# Fitting a minibinder to an archaeal peptidase A2 domain

How does a small protein grip a surface that mixes aromatic rings, an exposed strand edge and several acidic side chains? Rings can be buried and backbone groups paired, but charges give up their water reluctantly. A 64-residue minibinder meets this problem on our target, a peptidase A2 domain-containing protein from Archaea. All structures and binding outcomes here are computed predictions, not laboratory measurements.

Target sequence: MLMNLIYRCKHLKLEEGVYVKRPLIPVTLIGRVQSLNFTAVLDSGSDFILLPLEVAESIGLEFNKEKKDTANTYDGNTISTTKSRVRIRIQKDREKQVFECKCAVFLGKETKFEEIIFGSSFFEHLKILFDYPHNKFQIKK

Starting binder: MKKLSDFEIDLVEKRDPDTGKLLRDVELVDIETGEVYLPKSIVSEKITFAEALEIAEEILARIN

The two are predicted to dock like this:
């Protein structure tokens, strides 16, 4: 049978009395050196899986810092990145799936600690159903 | 001996009731047991990924 992982959205407080729902999942990032477990935010408005440099280096991803790309964020800023690939495990209860995905490694030095962004290169592998009225979303294969 | 891959590296946030500032910290959650391990005394408005990984390693060292 096809995989069906069900998650609840996280409510984030923007200001007093104002909340938004965010689709967050726990993920394992698997590299040559080690695996690390983080929370990722699913963001259909982003093109890539965007990994901080420090995370990519810690797990041992292969990439070339001299082969830089420029990417635009939707808030009008630009960032410098380089291409890589990462193996990602998602798991809930007894179900798990591992994918190898294209990713972008952020080459800036001042990356604040927060959720890792999973954009379109992640969505290419999966069907995602957002059911915000019921405060949930599902990842299917 | 535990390894960093045995834990979720979680962002913990709280708002300082006196100043209203968002304070951030790191905790490790053992995937197998669900036990939560905290850093000794680190509370900051901003933590980089490099700092978060260093804090995570320090927590791990105290566990082992």
């Amino acid at each position: 049978m096809l995989m069906n992982l069900i998650y609840r959205c996280k409510h984030l407080k923007l200001e007093e009395g104002v909340y938004v729902k965010r689709p967050l999942i726990p993920v394992t990032l698997i590299g040559r050196v080690q695996s690390l477990n983080f929370t990722a935010v699913l963001d259909s408005g982003s093109d890539f899986i965007l990994l901080p440099l420090e995370v990519a280096e810690s797990i041992g991803l292969e990439f070339n810092k001299e082969k830089k790309d420029t990417a635009n964020t939707y808030d009008g800023n630009t960032i410098s990145t380089t291409k890589s690939r990462v193996r990602i495990r998602i798991q809930k209860d007894r179900e798990k799936q591992v994918f190898e995905c294209k990713c972008a490694v952020f080459l800036g030095k001042e990356t604040k600690f927060e959720e890792i962004i999973f954009g379109s290169s992640f969505f290419e592998h999966l069907k995602i159903l957002f059911d915000y009225p019921h405060n949930k979303f599902q990842i299917k294969k | 001996m535990k390894k960093l891959s045995d834990f979720e590296i979680d962002l913990v946030e709280k708002r300082d009731p006196d100043t209203g500032k968002l304070l951030r910290d790191v905790e490790l959650v053992d995937i197998e047991t669900g036990e939560v391990y905290l850093p000794k005394s680190i509370v900051s408005e901003k933590i980089t990924f490099a700092e978060a990984l260093e804090i995570a390693e320090e927590i791990l060292a105290r566990i082992n």

Substitutions always belong to the binder, and target residues are identified as such.

## I47L/F49S

Binder Ile47 packs against target Phe113 and shares a backbone hydrogen bond with it. Binder Phe49, on a helix, nestles among target residues including Phe38, Pro52, Val55 and Phe113. If the starting design acquires I47L/F49S, which way does binding move?

Sharply downward, the model predicts. No reliable pose emerges, and either substitution could be responsible.

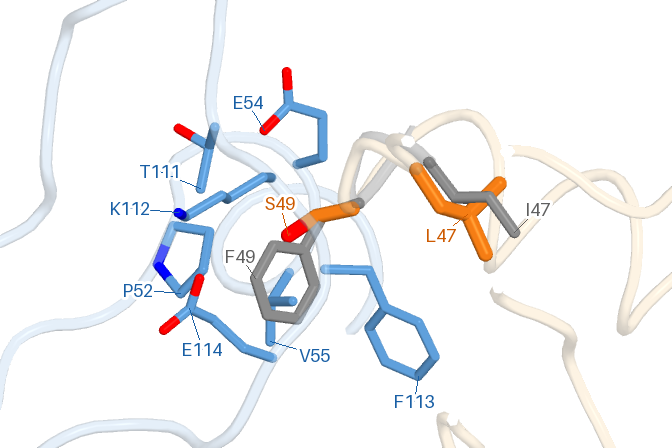
I47L/F49S is overlaid on the earlier pose, with old side chains gray, new ones orange and target residues, including Pro52 and Phe113, blue. In every panel, a dashed line is a polar contact in that particular model; the text counts only contacts that most of the models share.

## F49S

How does F49S alone, removing the ring from that hydrophobic cluster, affect recognition of the target?

Predicted recognition suffers badly, again without a dependable pose. This particular sequence apparently relies on the ring's packing, and we keep the starting design.

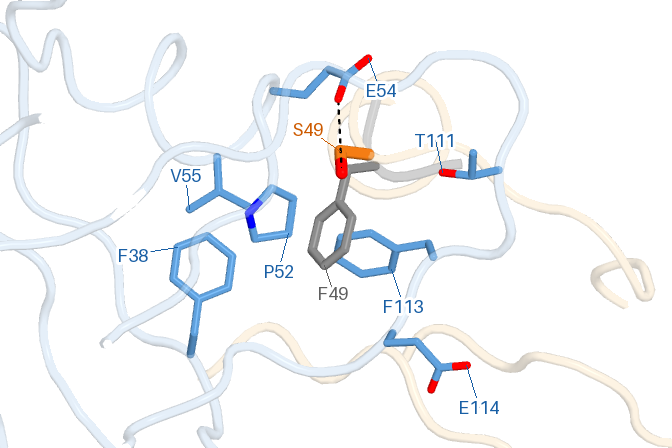
F49S is shown with target Phe38, Pro52, Val55 and Phe113.

## L11I/A50K

Binder Leu11, on the first strand, touches target Phe113, while the binder's helical Ala50 touches target Glu54. Is L11I/A50K neutral for binding?

No, it is predicted to be beneficial, and both substitutions carry forward. Ile11 reaches target Glu114 as well as Phe113, and Lys50 rests against target Glu54. A strand-favoring branched residue and a complementary charge are both plausible contributors.

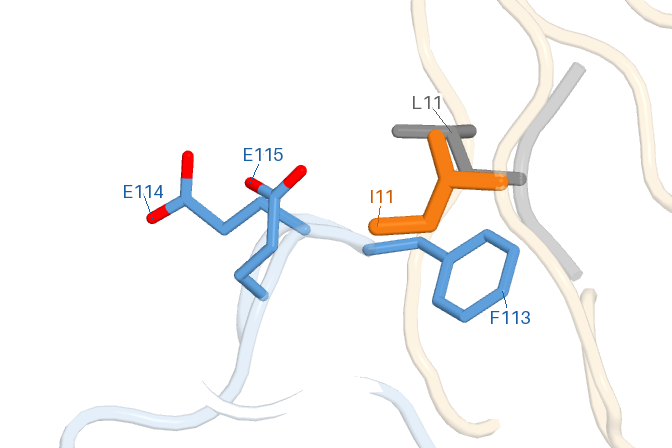
L11I is shown with target Phe113, Glu114 and Glu115.

## R24E

Binder Arg24, on the second strand, lies against the similarly charged target Lys112 and hydrogen-bonds to the backbone of target Phe113. True or false: R24E boosts predicted affinity?

False; computed affinity goes down. Glu24 makes no lasting contact, and binder Ile11, Val26 and Ile47 lose interactions with target Phe113, although new contacts form with target Glu114. Disturbing that arrangement probably outweighs any relief from repulsion.

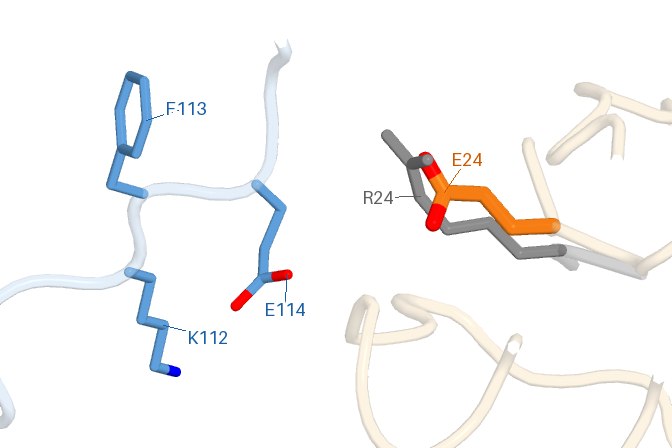
R24E is shown with target Lys112, Phe113 and Glu114.

## F49Y/K50E

Binder Phe49 occupies the hydrophobic cluster, and Lys50 touches target Glu54. What does F49Y/K50E do to affinity?

It lowers predicted affinity greatly, leaving the binder's placement uncertain. The added hydroxyl may be hard to bury, or Glu50 may repel target Glu54.

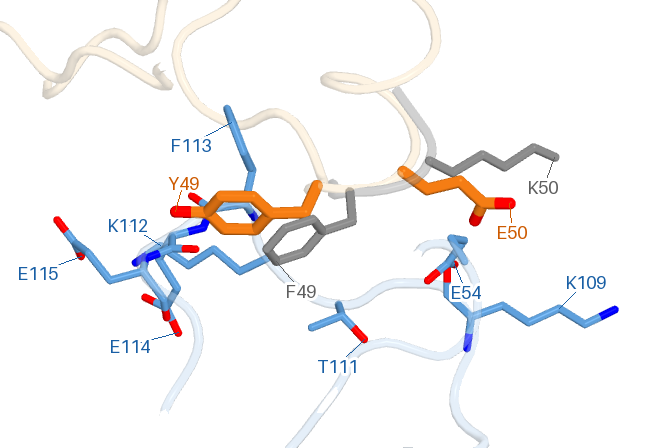
F49Y/K50E is overlaid on the earlier pose near target Glu54 and Phe113.

## I11L/F49Y

Binder Ile11 contacts target Phe113 and Glu114, and binder Phe49 also meets that target ring. Compared with the best design so far, does I11L/F49Y improve binding?

No, modelled binding declines steeply, with no trustworthy pose. Since the starting design accommodates Leu11, suspicion falls on the tyrosine, though it is never tested alone.

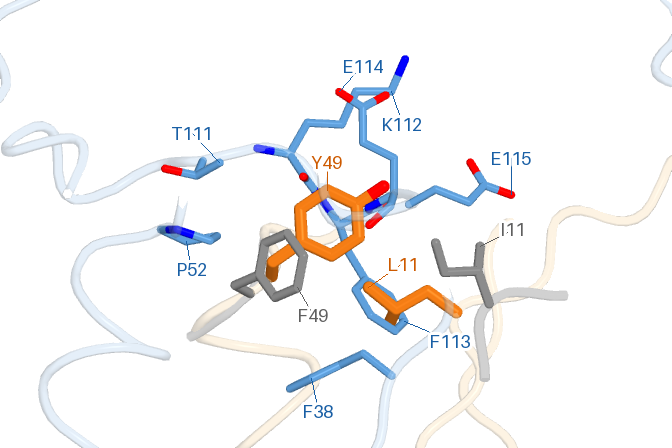
I11L/F49Y is overlaid on the earlier pose near target Phe38, Pro52 and Phe113.

## D10V/I47W

Binder Asp10 only grazes target Thr39 and Phe113, while Ile47, in a binder loop, holds the latter through both backbone and side chain. Where would D10V/I47W send binding?

Far downward, by prediction. Val10 has no stable contact, Trp47 keeps the backbone bond without the packing, and binder Arg24 loses its bond to target Phe113. Tryptophan may be too bulky here, though valine could share the blame.

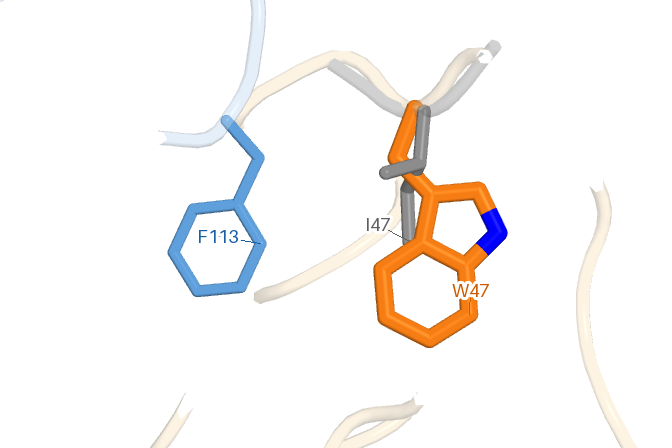
I47W is shown with target Phe113.

## T48Y/F49K

Binder Thr48 leans on target Glu110, just before binder Phe49 enters its hydrophobic surroundings. How does recognition respond to T48Y/F49K?

It is predicted to suffer severely, and no convincing complex forms. Placing lysine's charge among nonpolar groups is probably costly, while the tyrosine's share is unknown.

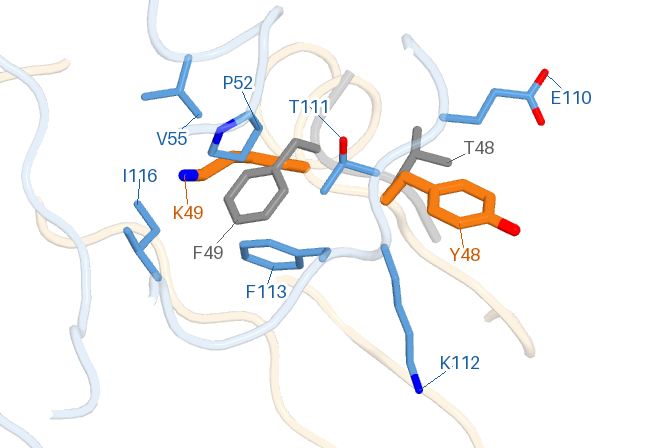
T48Y/F49K is overlaid on the earlier pose near target Pro52, Glu110 and Phe113.

## I9S/K50N

Binder Ile9 pairs its backbone with target Asn37 and packs against target Phe38; binder Lys50 meets target Glu54. Is I9S/K50N a neutral change?

No, the model finds it highly detrimental. Asn50 keeps its contact, but Ser9 merely brushes target Asn37 and Phe113, and binder Arg24 and Ile31 also lose interactions. Isoleucine's packing may steady the strand pairing, and the lost positive charge could matter too.

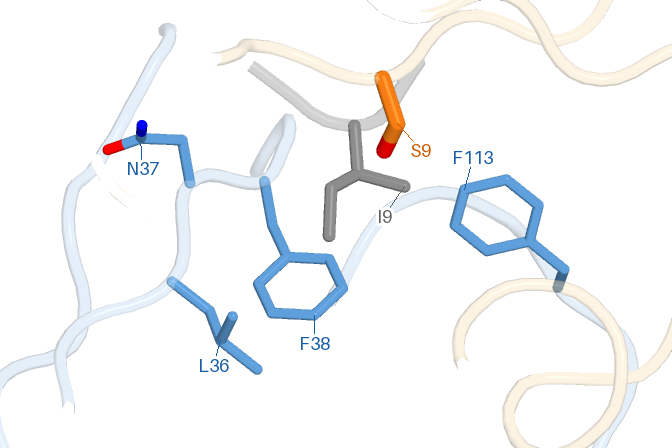
I9S is shown with target Leu36, Asn37, Phe38 and Phe113.

## T48Q/L53P

Binder Thr48 touches target Glu110, and binder Leu53 lies against target Glu54. True or false: T48Q/L53P raises expected affinity?

False; it plunges in the prediction, and the pose is unresolved. Proline lacks a backbone hydrogen-bond donor and may disrupt the helix holding position 53, although the glutamine's effect cannot be separated.

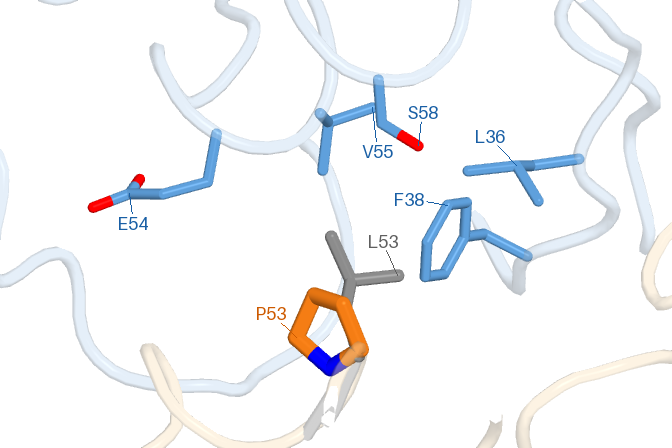
L53P is overlaid on the earlier pose near target Glu54, Val55 and Ser58.

## E13K

Binder Glu13, on the first strand, has no persistent contact with the target. What does E13K do to affinity?

It raises predicted affinity and carries forward. Lys13 makes no persistent contact either, and binder Arg24 loses its bond to target Phe113, so contacts do not explain the gain. Longer-range attraction to the target's acidic loop is one possibility.

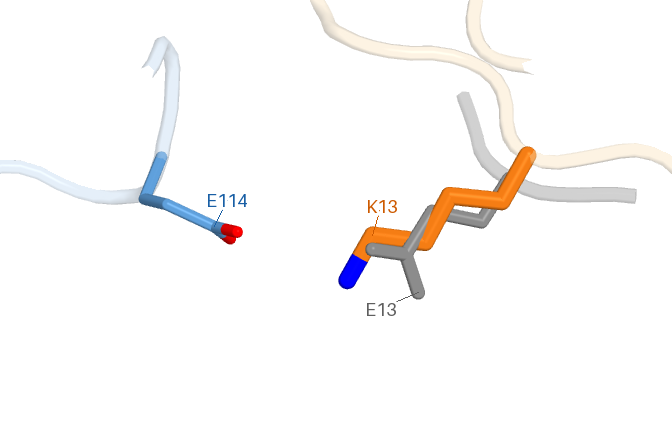
E13K is shown with target Glu114.

## I47L/K50A

Binder Ile47 still holds target Phe113, and Lys50 still meets target Glu54. Does I47L/K50A improve on the best design so far?

No, predicted binding is on a par, and neither substitution is kept. Both new residues preserve the old contacts, while binder Lys13 gains a salt bridge to target Glu115. Both positions seem tolerant of these swaps, unless opposing effects cancel.

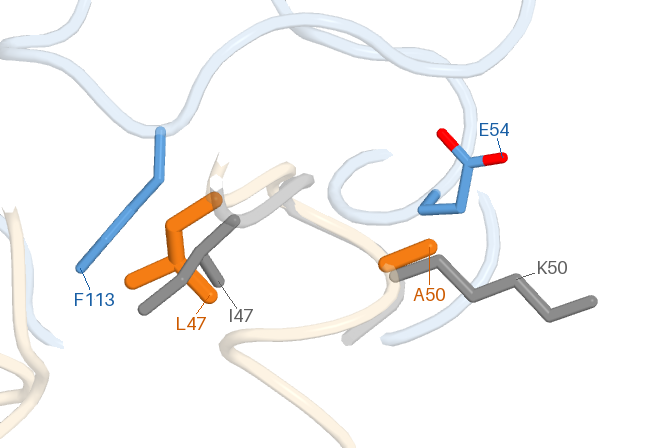
I47L/K50A is shown with target Glu54 and Phe113.

## E8L/F49S

Binder Glu8 rests on target Asn37, and binder Phe49 sits among target Phe38, Pro52, Val55 and Phe113. Which way does binding move with E8L/F49S?

Upward, the model predicts, and both substitutions carry forward. Leu8 packs against target Asn37 and Phe38. Ser49 touches target Pro52 and Phe113 and hydrogen-bonds to target Glu110. Binder Asp10, Ile11 and Lys13 gain interactions with target Thr39, Glu114 and Glu115, respectively, while binder Val26 and Ile47 stop packing against target Phe113.

Recall how poorly F49S fares in the starting design. Better anchoring along the strand may now let position 49 take a polar role. We cannot credit Leu8 alone, because the earlier retained substitutions are also present.

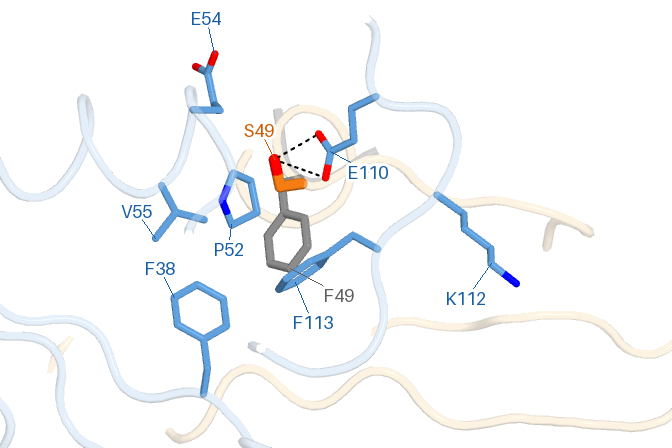
F49S is shown with target Pro52, Glu110 and Phe113.

## I9L/R15Q

Binder Ile9 still engages target Asn37 and Phe38, while binder Arg15 only skims target Leu14. What happens to recognition with I9L/R15Q?

Modelled recognition deteriorates drastically, and no pose is credible. Given how little Arg15 touches, I suspect the strand needs isoleucine's branching near the backbone, but this pair cannot prove it.

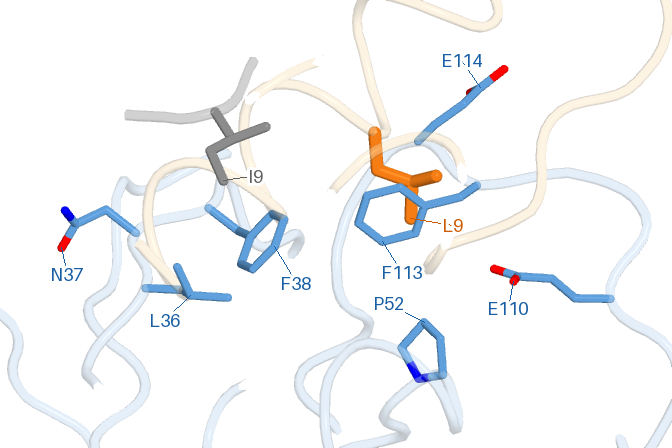
I9L is overlaid on the earlier pose near target Leu36, Asn37 and Phe38.

## R24S/K46I

Binder Arg24 now forms a salt bridge with target Glu114 and remains near target Lys112, which binder Lys46 touches. Is R24S/K46I neutral?

No, it is predicted to be very harmful, with no settled pose. Losing the bridge, or two positive charges beside a mostly acidic loop, may be the cause.

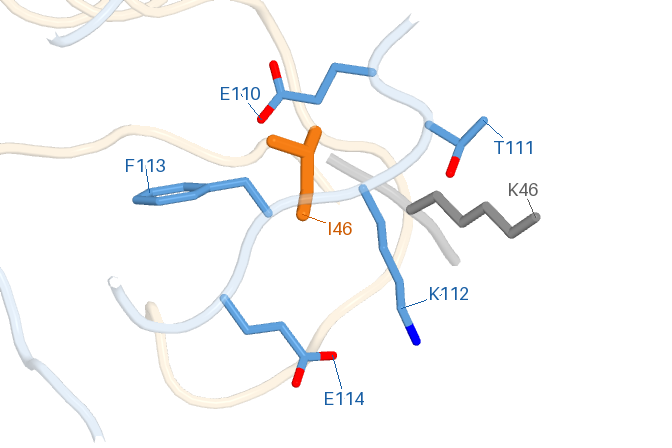
K46I is overlaid on the earlier pose near target Glu110, Lys112 and Glu114.

## I9D/R15K

Consider again binder Ile9, against target Asn37 and Phe38, and binder Arg15, faintly touching target Leu14. True or false: I9D/R15K increases predicted affinity?

False; computed affinity falls steeply, and the binder cannot be placed reliably. R15K preserves charge, so the likelier problem is aspartate, a poor strand former, facing an aromatic ring.

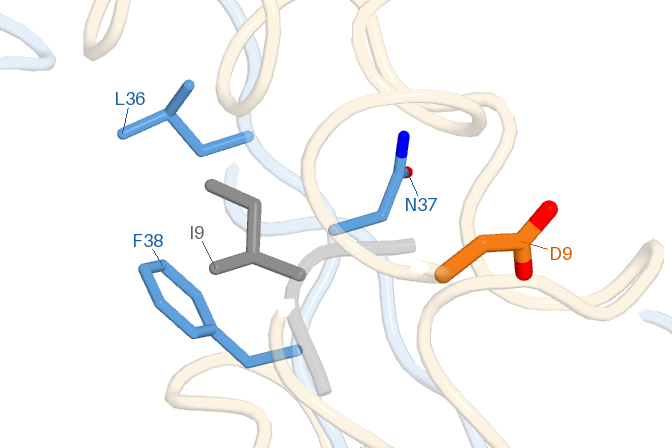
I9D is overlaid on the earlier pose near target Leu36, Asn37 and Phe38.

## L53R

Binder Leu53 packs against target Glu54. What does L53R do to affinity?

It lowers predicted affinity greatly. Arg53 does form a salt bridge with target Glu54, and binder Leu8 reaches target Pro26. However, binder Lys13 loses its bridge to target Glu114, and Ser49 its hydrogen bonds to target Glu110. Accommodating arginine may shift the binder away from that loop.

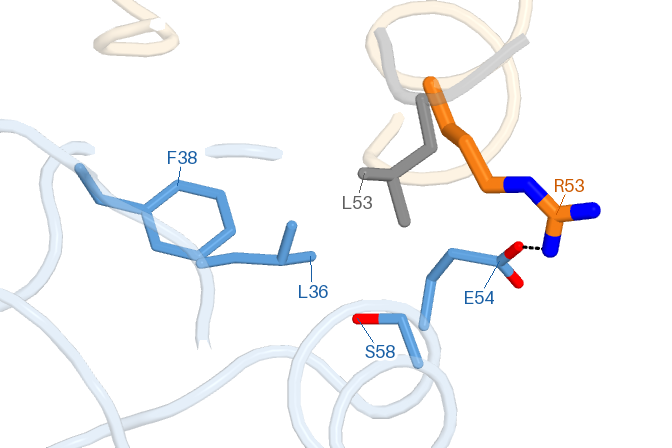
L53R is shown with target Leu36, Phe38, Glu54 and Ser58.

## What this target wants

The best design overall carries E8L/L11I/E13K/F49S/A50K and is predicted to bind far better than the start, with a confidently modelled interface.

Final binder: MKKLSDFLIDIVKKRDPDTGKLLRDVELVDIETGEVYLPKSIVSEKITSKEALEIAEEILARIN

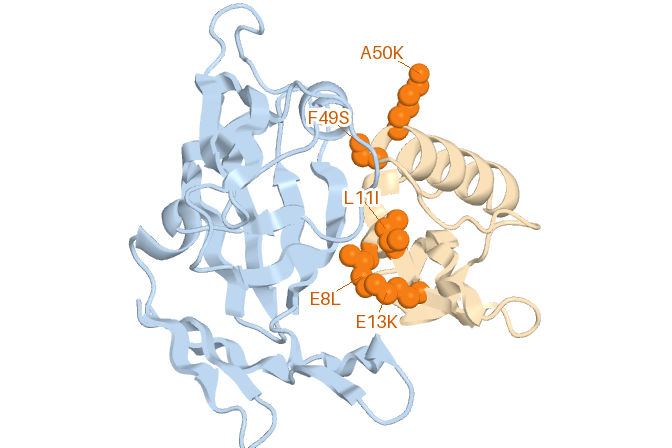
The final complex shows the target in pale blue and the binder in pale orange, with side chains that differ from the start as orange spheres.

The predictions favor a binder strand paired with target Asn37, with Leu8 and Ile9 covering target Phe38 and Ile11 against target Phe113. They favor positive side chains at binder positions 13 and 24, facing the target's Glu114 and Glu115 region. Binder position 47 suits isoleucine or leucine, position 50 accepts lysine or alanine, and position 53 does best with leucine. Position 49 depends on context: phenylalanine supplies packing in the starting design, whereas serine bonds to target Glu110 in the final one.

The predictions disfavor glutamate at binder position 24 and arginine at 53, however attractive the charge pairing looks. With less certainty, because these substitutions come in pairs, they also disfavor replacing Ile9 or introducing tryptophan at 47, tyrosine or lysine at 49, or proline at 53.